The target is the MD-2-related lipid-recognition protein from Mirini.

Target sequence: MASYALLLPCLIAVVFASRSTSGEPIKFDNCGDTEAPRCDITNVKIDPCPEAATDEPCKIKRGNSATLTYNFTPRWAPGSGELKTRAYWASVLDLPFLGMDTDVCKYATCPIVKDQQNFYNFTLEIEKRYPAQRYNIKFRIWEDEAEPKKECCIVFKLKLT

Starting minibinder sequence: QTKIEKEIEENAKLLRDAYRKNFSPEEREEFKKEFIKENAGENFTEEELEEFFEALDTGEFTKEQKEQAPELFLLFLKFMEKMVKIKKKQ

All structures and binding effects described here are inferred by computation, not observed in experiments.

## Position 77: tryptophan

Does changing the binder's L to W at position 77 improve recognition of the target?

Prediction: No, recognition is far worse than for the starting design, which remains the baseline. On helix 4, L77 rests against the target's W89 and Y130. Tryptophan keeps W89 but trades Y130 for Q133 and Y135, while the binder's F73 and L74 lose target L98 and R129, respectively. The large ring probably unsettles the packing around it.

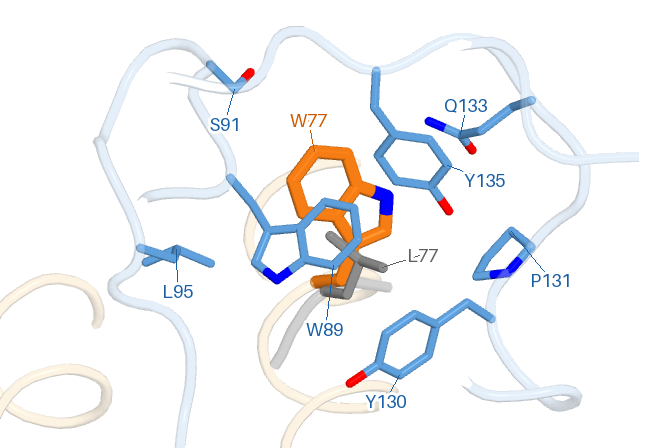
L to W at position 77, with the old side chain gray, the new one orange, and target residues including W89, Y130, Q133 and Y135 blue. Throughout, dashed lines are the polar contacts of just the one model drawn; a bond that most other predictions lack is treated as absent in the text.

## Position 11: valine

Is the mutant with N to V at position 11 a stronger binder?

Prediction: No, it binds about as well, and the baseline stays. Both side chains lie against the target's L95 and P96, suggesting that a compact residue suits this spot on helix 1, whether polar or not.

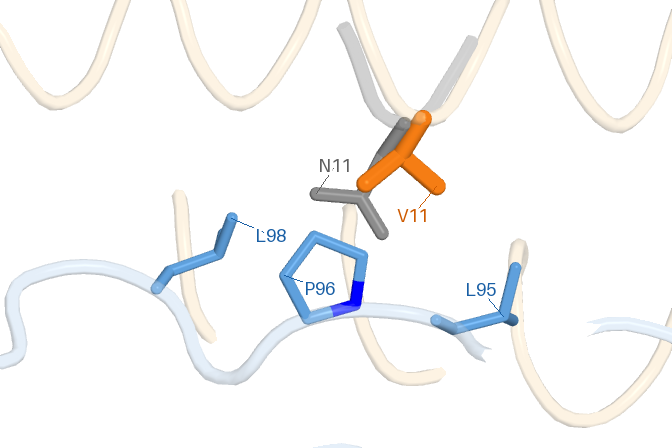
N to V at position 11, beside target L95, P96 and L98.

## Position 7: histidine

Is E to H at position 7 deleterious to binding?

Prediction: Yes, severely, so the change is dropped. E7, on helix 1, touches target L98 and hydrogen bonds to the backbone of G99. Histidine keeps these contacts and adds hydrogen bonds to target R86 and the F97 backbone, although the binder's K3 loses its bond to the target's M100 backbone. The new bonds may be poor compensation for giving up a flexible, negative side chain near an arginine.

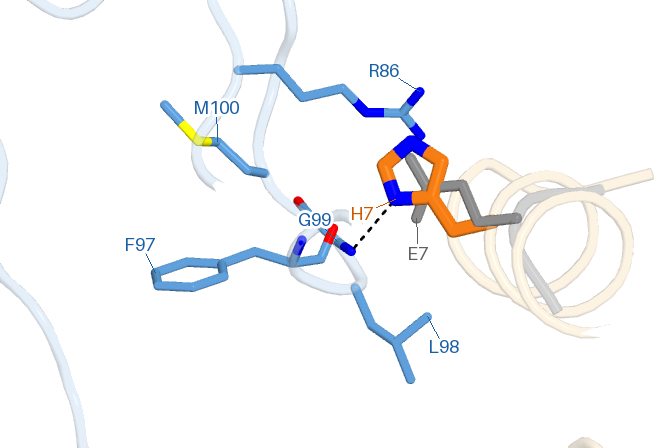
E to H at position 7, with target R86, F97, L98, G99 and M100.

## Position 11: glutamine

Does N to Q at position 11 confer improved recognition?

Prediction: No, recognition worsens greatly, and the baseline stands. Glutamine still touches target L95 and P96 and hydrogen bonds to the P96 backbone, but the binder's E7 loses target L98. Since valine is tolerated, the likely problem is length: an extra methylene may be hard to fit here.

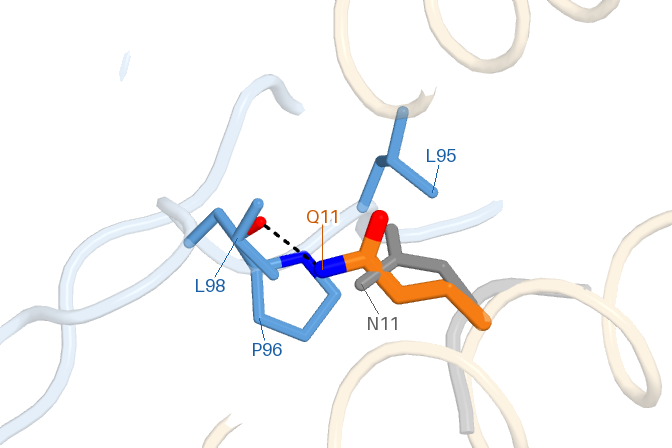
N to Q at position 11, next to target L95, P96 and L98.

## Position 84: glutamate

Does V to E at position 84 make a stronger binder?

Prediction: Yes, much stronger, and this mutant becomes the baseline. V84, on helix 4, leans on the target's V92. Glutamate instead hydrogen bonds to target S91, and the binder's M83 takes over the contact with V92. A carboxylate is a good partner for a serine hydroxyl, though these contacts alone do not establish why the gain is so large.

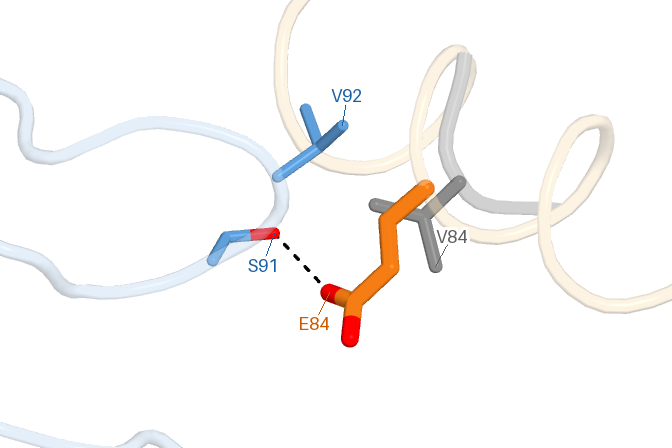
V to E at position 84, near target S91 and V92.

## Position 64: lysine

Is E to K at position 64 harmful to binding?

Prediction: No, it is neutral, and the baseline keeps E64. Neither side chain at this helix 4 position makes a lasting contact with the target, which is consistent with the charge reversal mattering little.

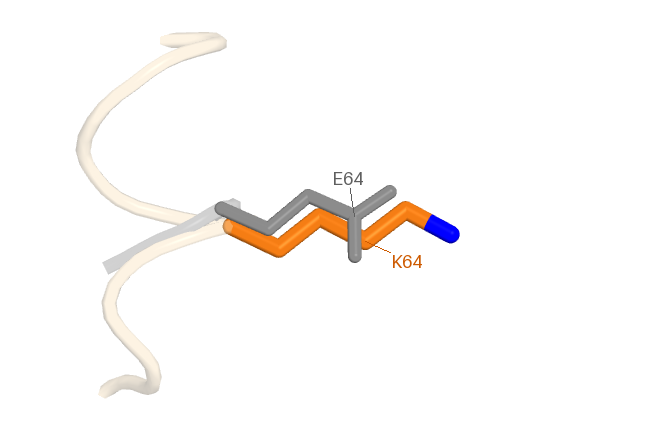
E to K at position 64, with no target residue close enough to be drawn.

## Position 77: phenylalanine

Is the target better recognized with L to F at position 77?

Prediction: No, recognition worsens, so leucine stays. Phenylalanine retains target W89 and Y130 and also reaches P131 and Y135. Elsewhere, the binder's E81 gains a hydrogen bond to target S91, but its N11 loses the one it makes in this baseline to the target's P96 backbone. As with tryptophan, an aromatic ring seems to be accommodated at a cost to other parts of the interface.

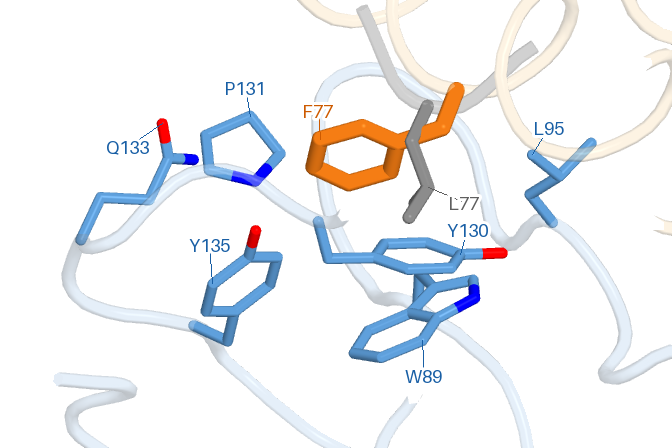
L to F at position 77, among target W89, Y130, P131 and Y135.

## Position 73: methionine

Is the mutant with F to M at position 73 a stronger binder?

Prediction: No, it binds about as well, and is not carried forward. From helix 4, both residues touch the target's W89, L95, L98 and Y130. This hydrophobic patch appears to accept a flexible nonpolar chain as readily as a ring.

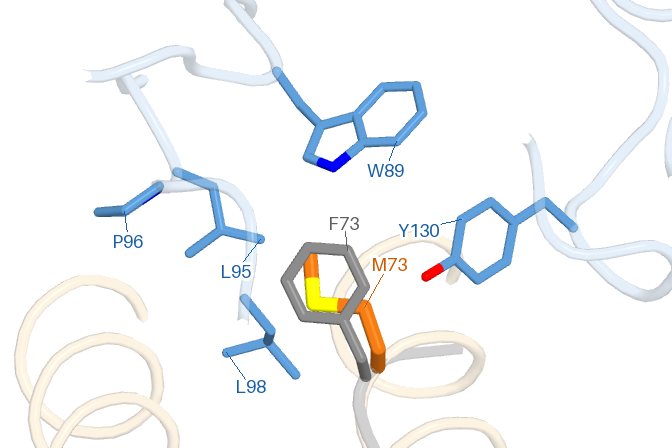
F to M at position 73, facing target W89, L95, L98 and Y130.

## Position 7: phenylalanine

Is E to F at position 7 deleterious?

Prediction: Yes, strongly, and the baseline is retained. The ring lies against target P96, F97 and L98, but the hydrogen bond to the G99 backbone disappears. So do the binder's E10 salt bridge to target R86 and its hydrogen bonds from K3 and N11 to the target backbone. Added hydrophobic contact apparently cannot make up for this polar network.

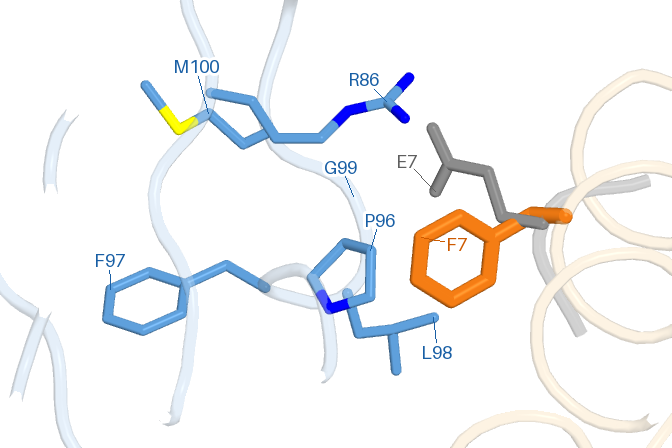
E to F at position 7, with target R86, P96, F97, L98 and G99.

## Position 14: lysine

Does L to K at position 14 improve recognition?

Prediction: No, recognition declines, so L14 is kept. This helix 1 leucine sits against the target's L93 and P96. Lysine preserves both contacts and adds a hydrogen bond to the backbone of target D94. Partly burying a charge beside nonpolar residues probably costs more than that bond returns.

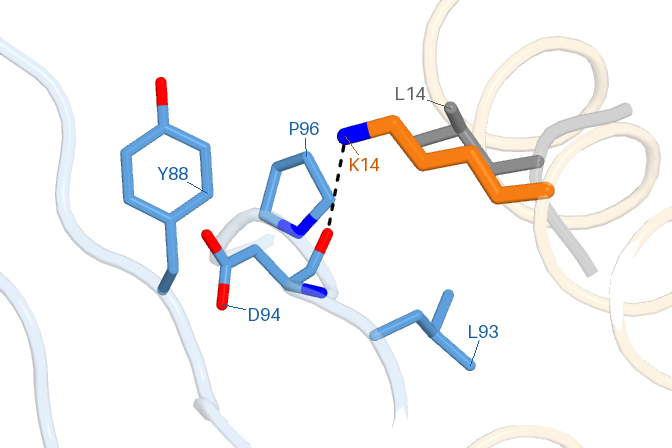
L to K at position 14, beside target L93, D94 and P96.

## Position 77: isoleucine

Does L to I at position 77 strengthen binding?

Prediction: No, binding is about the same, and the baseline is unchanged. Isoleucine holds on to target W89 but no longer reaches Y130. Taken with the two aromatic mutants, this suggests that a moderate aliphatic shape matters more than touching many target residues.

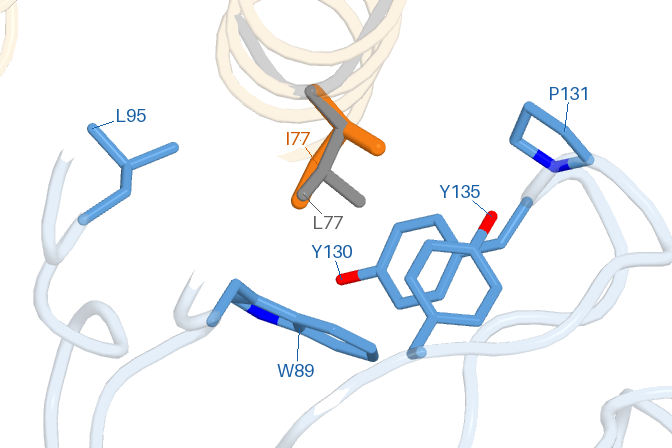
L to I at position 77, near target W89 and Y130.

## Position 42: lysine

Is E to K at position 42 deleterious to binding?

Prediction: No, it is advantageous, and the mutant becomes the baseline, with E84 carried along. Neither residue at this binder loop position steadily touches the target, yet the binder settles into a different pose. Its I4 and I8 now meet target G99 and L98, respectively, and its E67 backbone hydrogen bonds to target R129. Meanwhile, binder E10 loses target R86, and binder F73 leaves target W89 and L95. The effect seems indirect, and the contacts do not reveal how the change produces it.

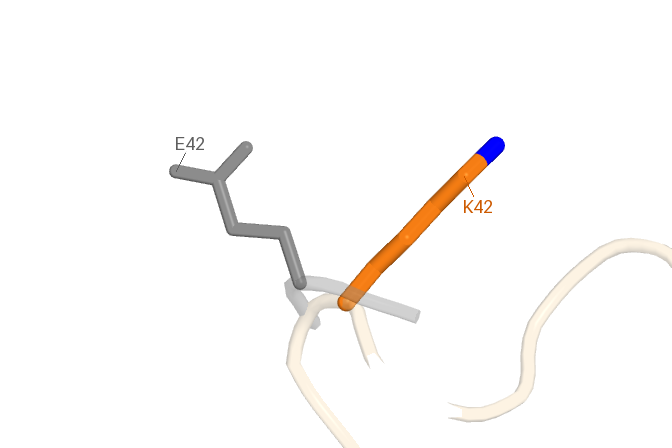
E to K at position 42, with the old binder laid onto the new pose and no target residue near enough to be drawn.

## Position 7: tryptophan

Does E to W at position 7 confer improved recognition?

Prediction: No, recognition is far worse, and glutamate stays. In this baseline, E7 forms a salt bridge with target R86 and a hydrogen bond to the G99 backbone. Tryptophan gives up both, lying against target L95, P96 and L98 and bonding to the P96 backbone. The binder shifts, its I4 and I8 lose their contacts, and its N11 loses its hydrogen bond. All three rings tried here fare badly, pointing to a preference for glutamate's charge, slenderness or both.

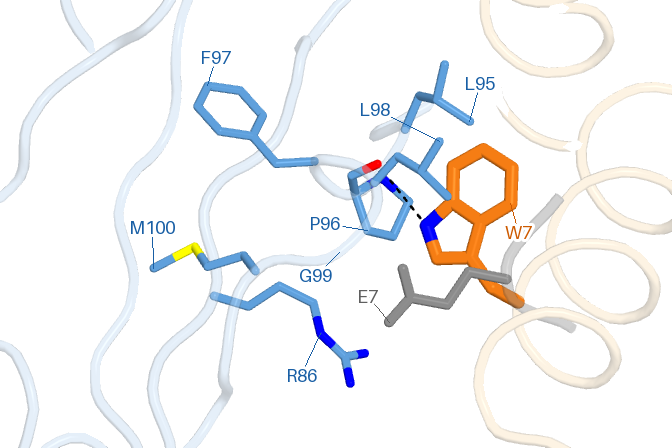
E to W at position 7, with target R86, L95, P96, L98 and G99.

## Position 8: valine

Is the mutant with I to V at position 8 a stronger binder?

Prediction: No, it binds about equally well, so I8 remains. Either side chain reaches from helix 1 to the target's L98, and isoleucine's extra carbon seems to contribute little.

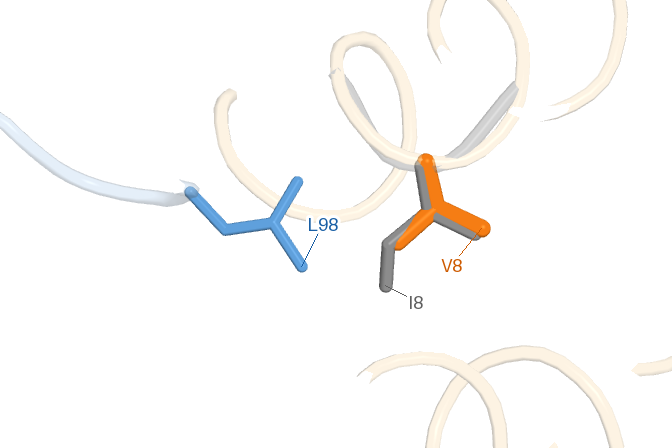
I to V at position 8, against target L98.

## Position 84: proline

Does E to P at position 84 impair binding?

Prediction: No, it is neutral, and the baseline keeps glutamate. In the current pose, E84 touches target V92 without bonding to S91, while proline has no lasting target contact. Proline often disrupts helices, but may be tolerated this close to the chain's end. The earlier gain at this position may therefore owe as much to removing valine as to adding a hydrogen bond.

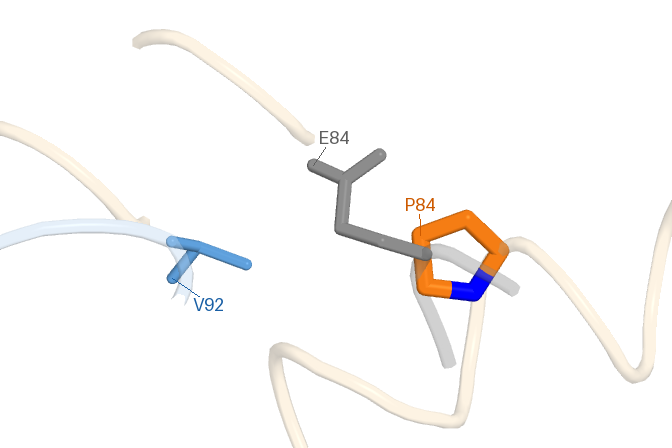
E to P at position 84, near target V92.

## Position 4: leucine

Does I to L at position 4 improve recognition of the target?

Prediction: No, recognition is essentially unaffected, and the change is not kept. The contact from this helix 1 position moves from target G99 to L98, and the binder's K78 picks up target Y135. These similar nonpolar side chains seem interchangeable here.

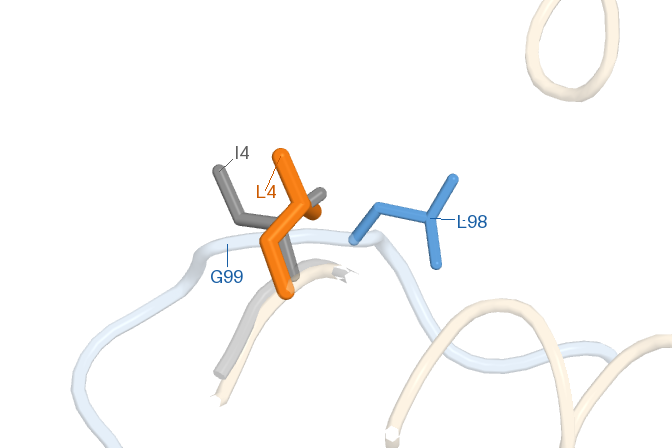
I to L at position 4, beside target L98 and G99.

## Position 11: glutamine with K42 and E84

Does N to Q at position 11 make the present baseline a stronger binder?

Prediction: No, it is a much weaker binder, so asparagine stays. N11 already touches target L95 and hydrogen bonds to the P96 backbone. Glutamine does both and also presses on P96, but the pose shifts: binder I4 loses target G99, binder L15 slides from target L95 to L93, and binder E67 loses its bond to target R129. Again, the longer side chain appears to disturb the fit.

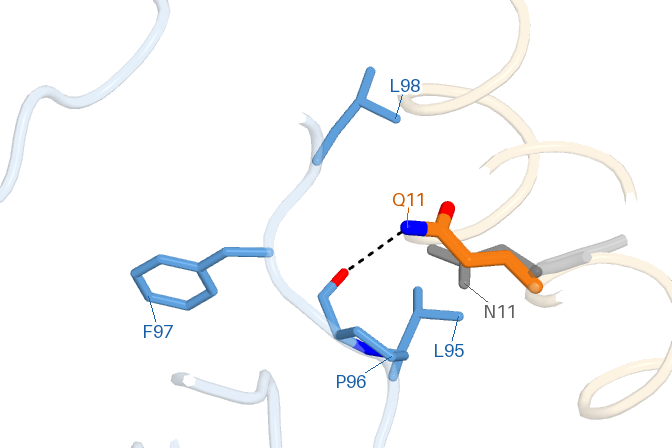
N to Q at position 11, alongside target L95, P96, F97 and L98.

## What the predictions favor

The best design overall combines V to E at position 84 with E to K at position 42. It is predicted to bind far better than the starting design, with a confidently modelled interface.

Final sequence: QTKIEKEIEENAKLLRDAYRKNFSPEEREEFKKEFIKENAGKNFTEEELEEFFEALDTGEFTKEQKEQAPELFLLFLKFMEKMEKIKKKQ

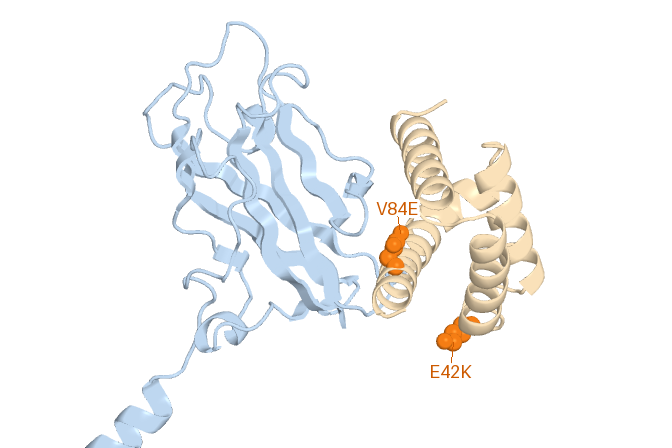
The whole final complex, with the target pale blue, the binder pale orange, and the side chains that differ from the start as orange spheres.

The predictions favor a binder whose helix 1 follows the target from L95 to G99. They prefer glutamate at binder position 7, pairing with target R86 and the G99 backbone, and a compact residue such as asparagine or valine at 11. Aliphatic side chains at 4, 8, 14 and 15 cover the nonpolar surface, with some latitude in shape at 4 and 8.

On helix 4, leucine or isoleucine suits position 77, against target W89, and phenylalanine or methionine serves at 73. In the final model, binder L74 and L75 meet the target around P131, and M80 meets target V92. Polar contacts border this patch: binder E67 and E71 with target R129, binder K78 with target Q133 and the R134 backbone, and binder E81 with target S91. Most of these helix 4 positions are untested individually. Glutamate is favored over valine at 84, though proline does as well in the later pose, and lysine over glutamate at 42, for reasons that remain unclear.

The changes to avoid are rings at 7 or 77, glutamine at 11 and lysine at 14. Each can add contacts and still weaken predicted binding, so this target seems to reward side chains that fit without displacing their neighbors or burying an unpaired charge.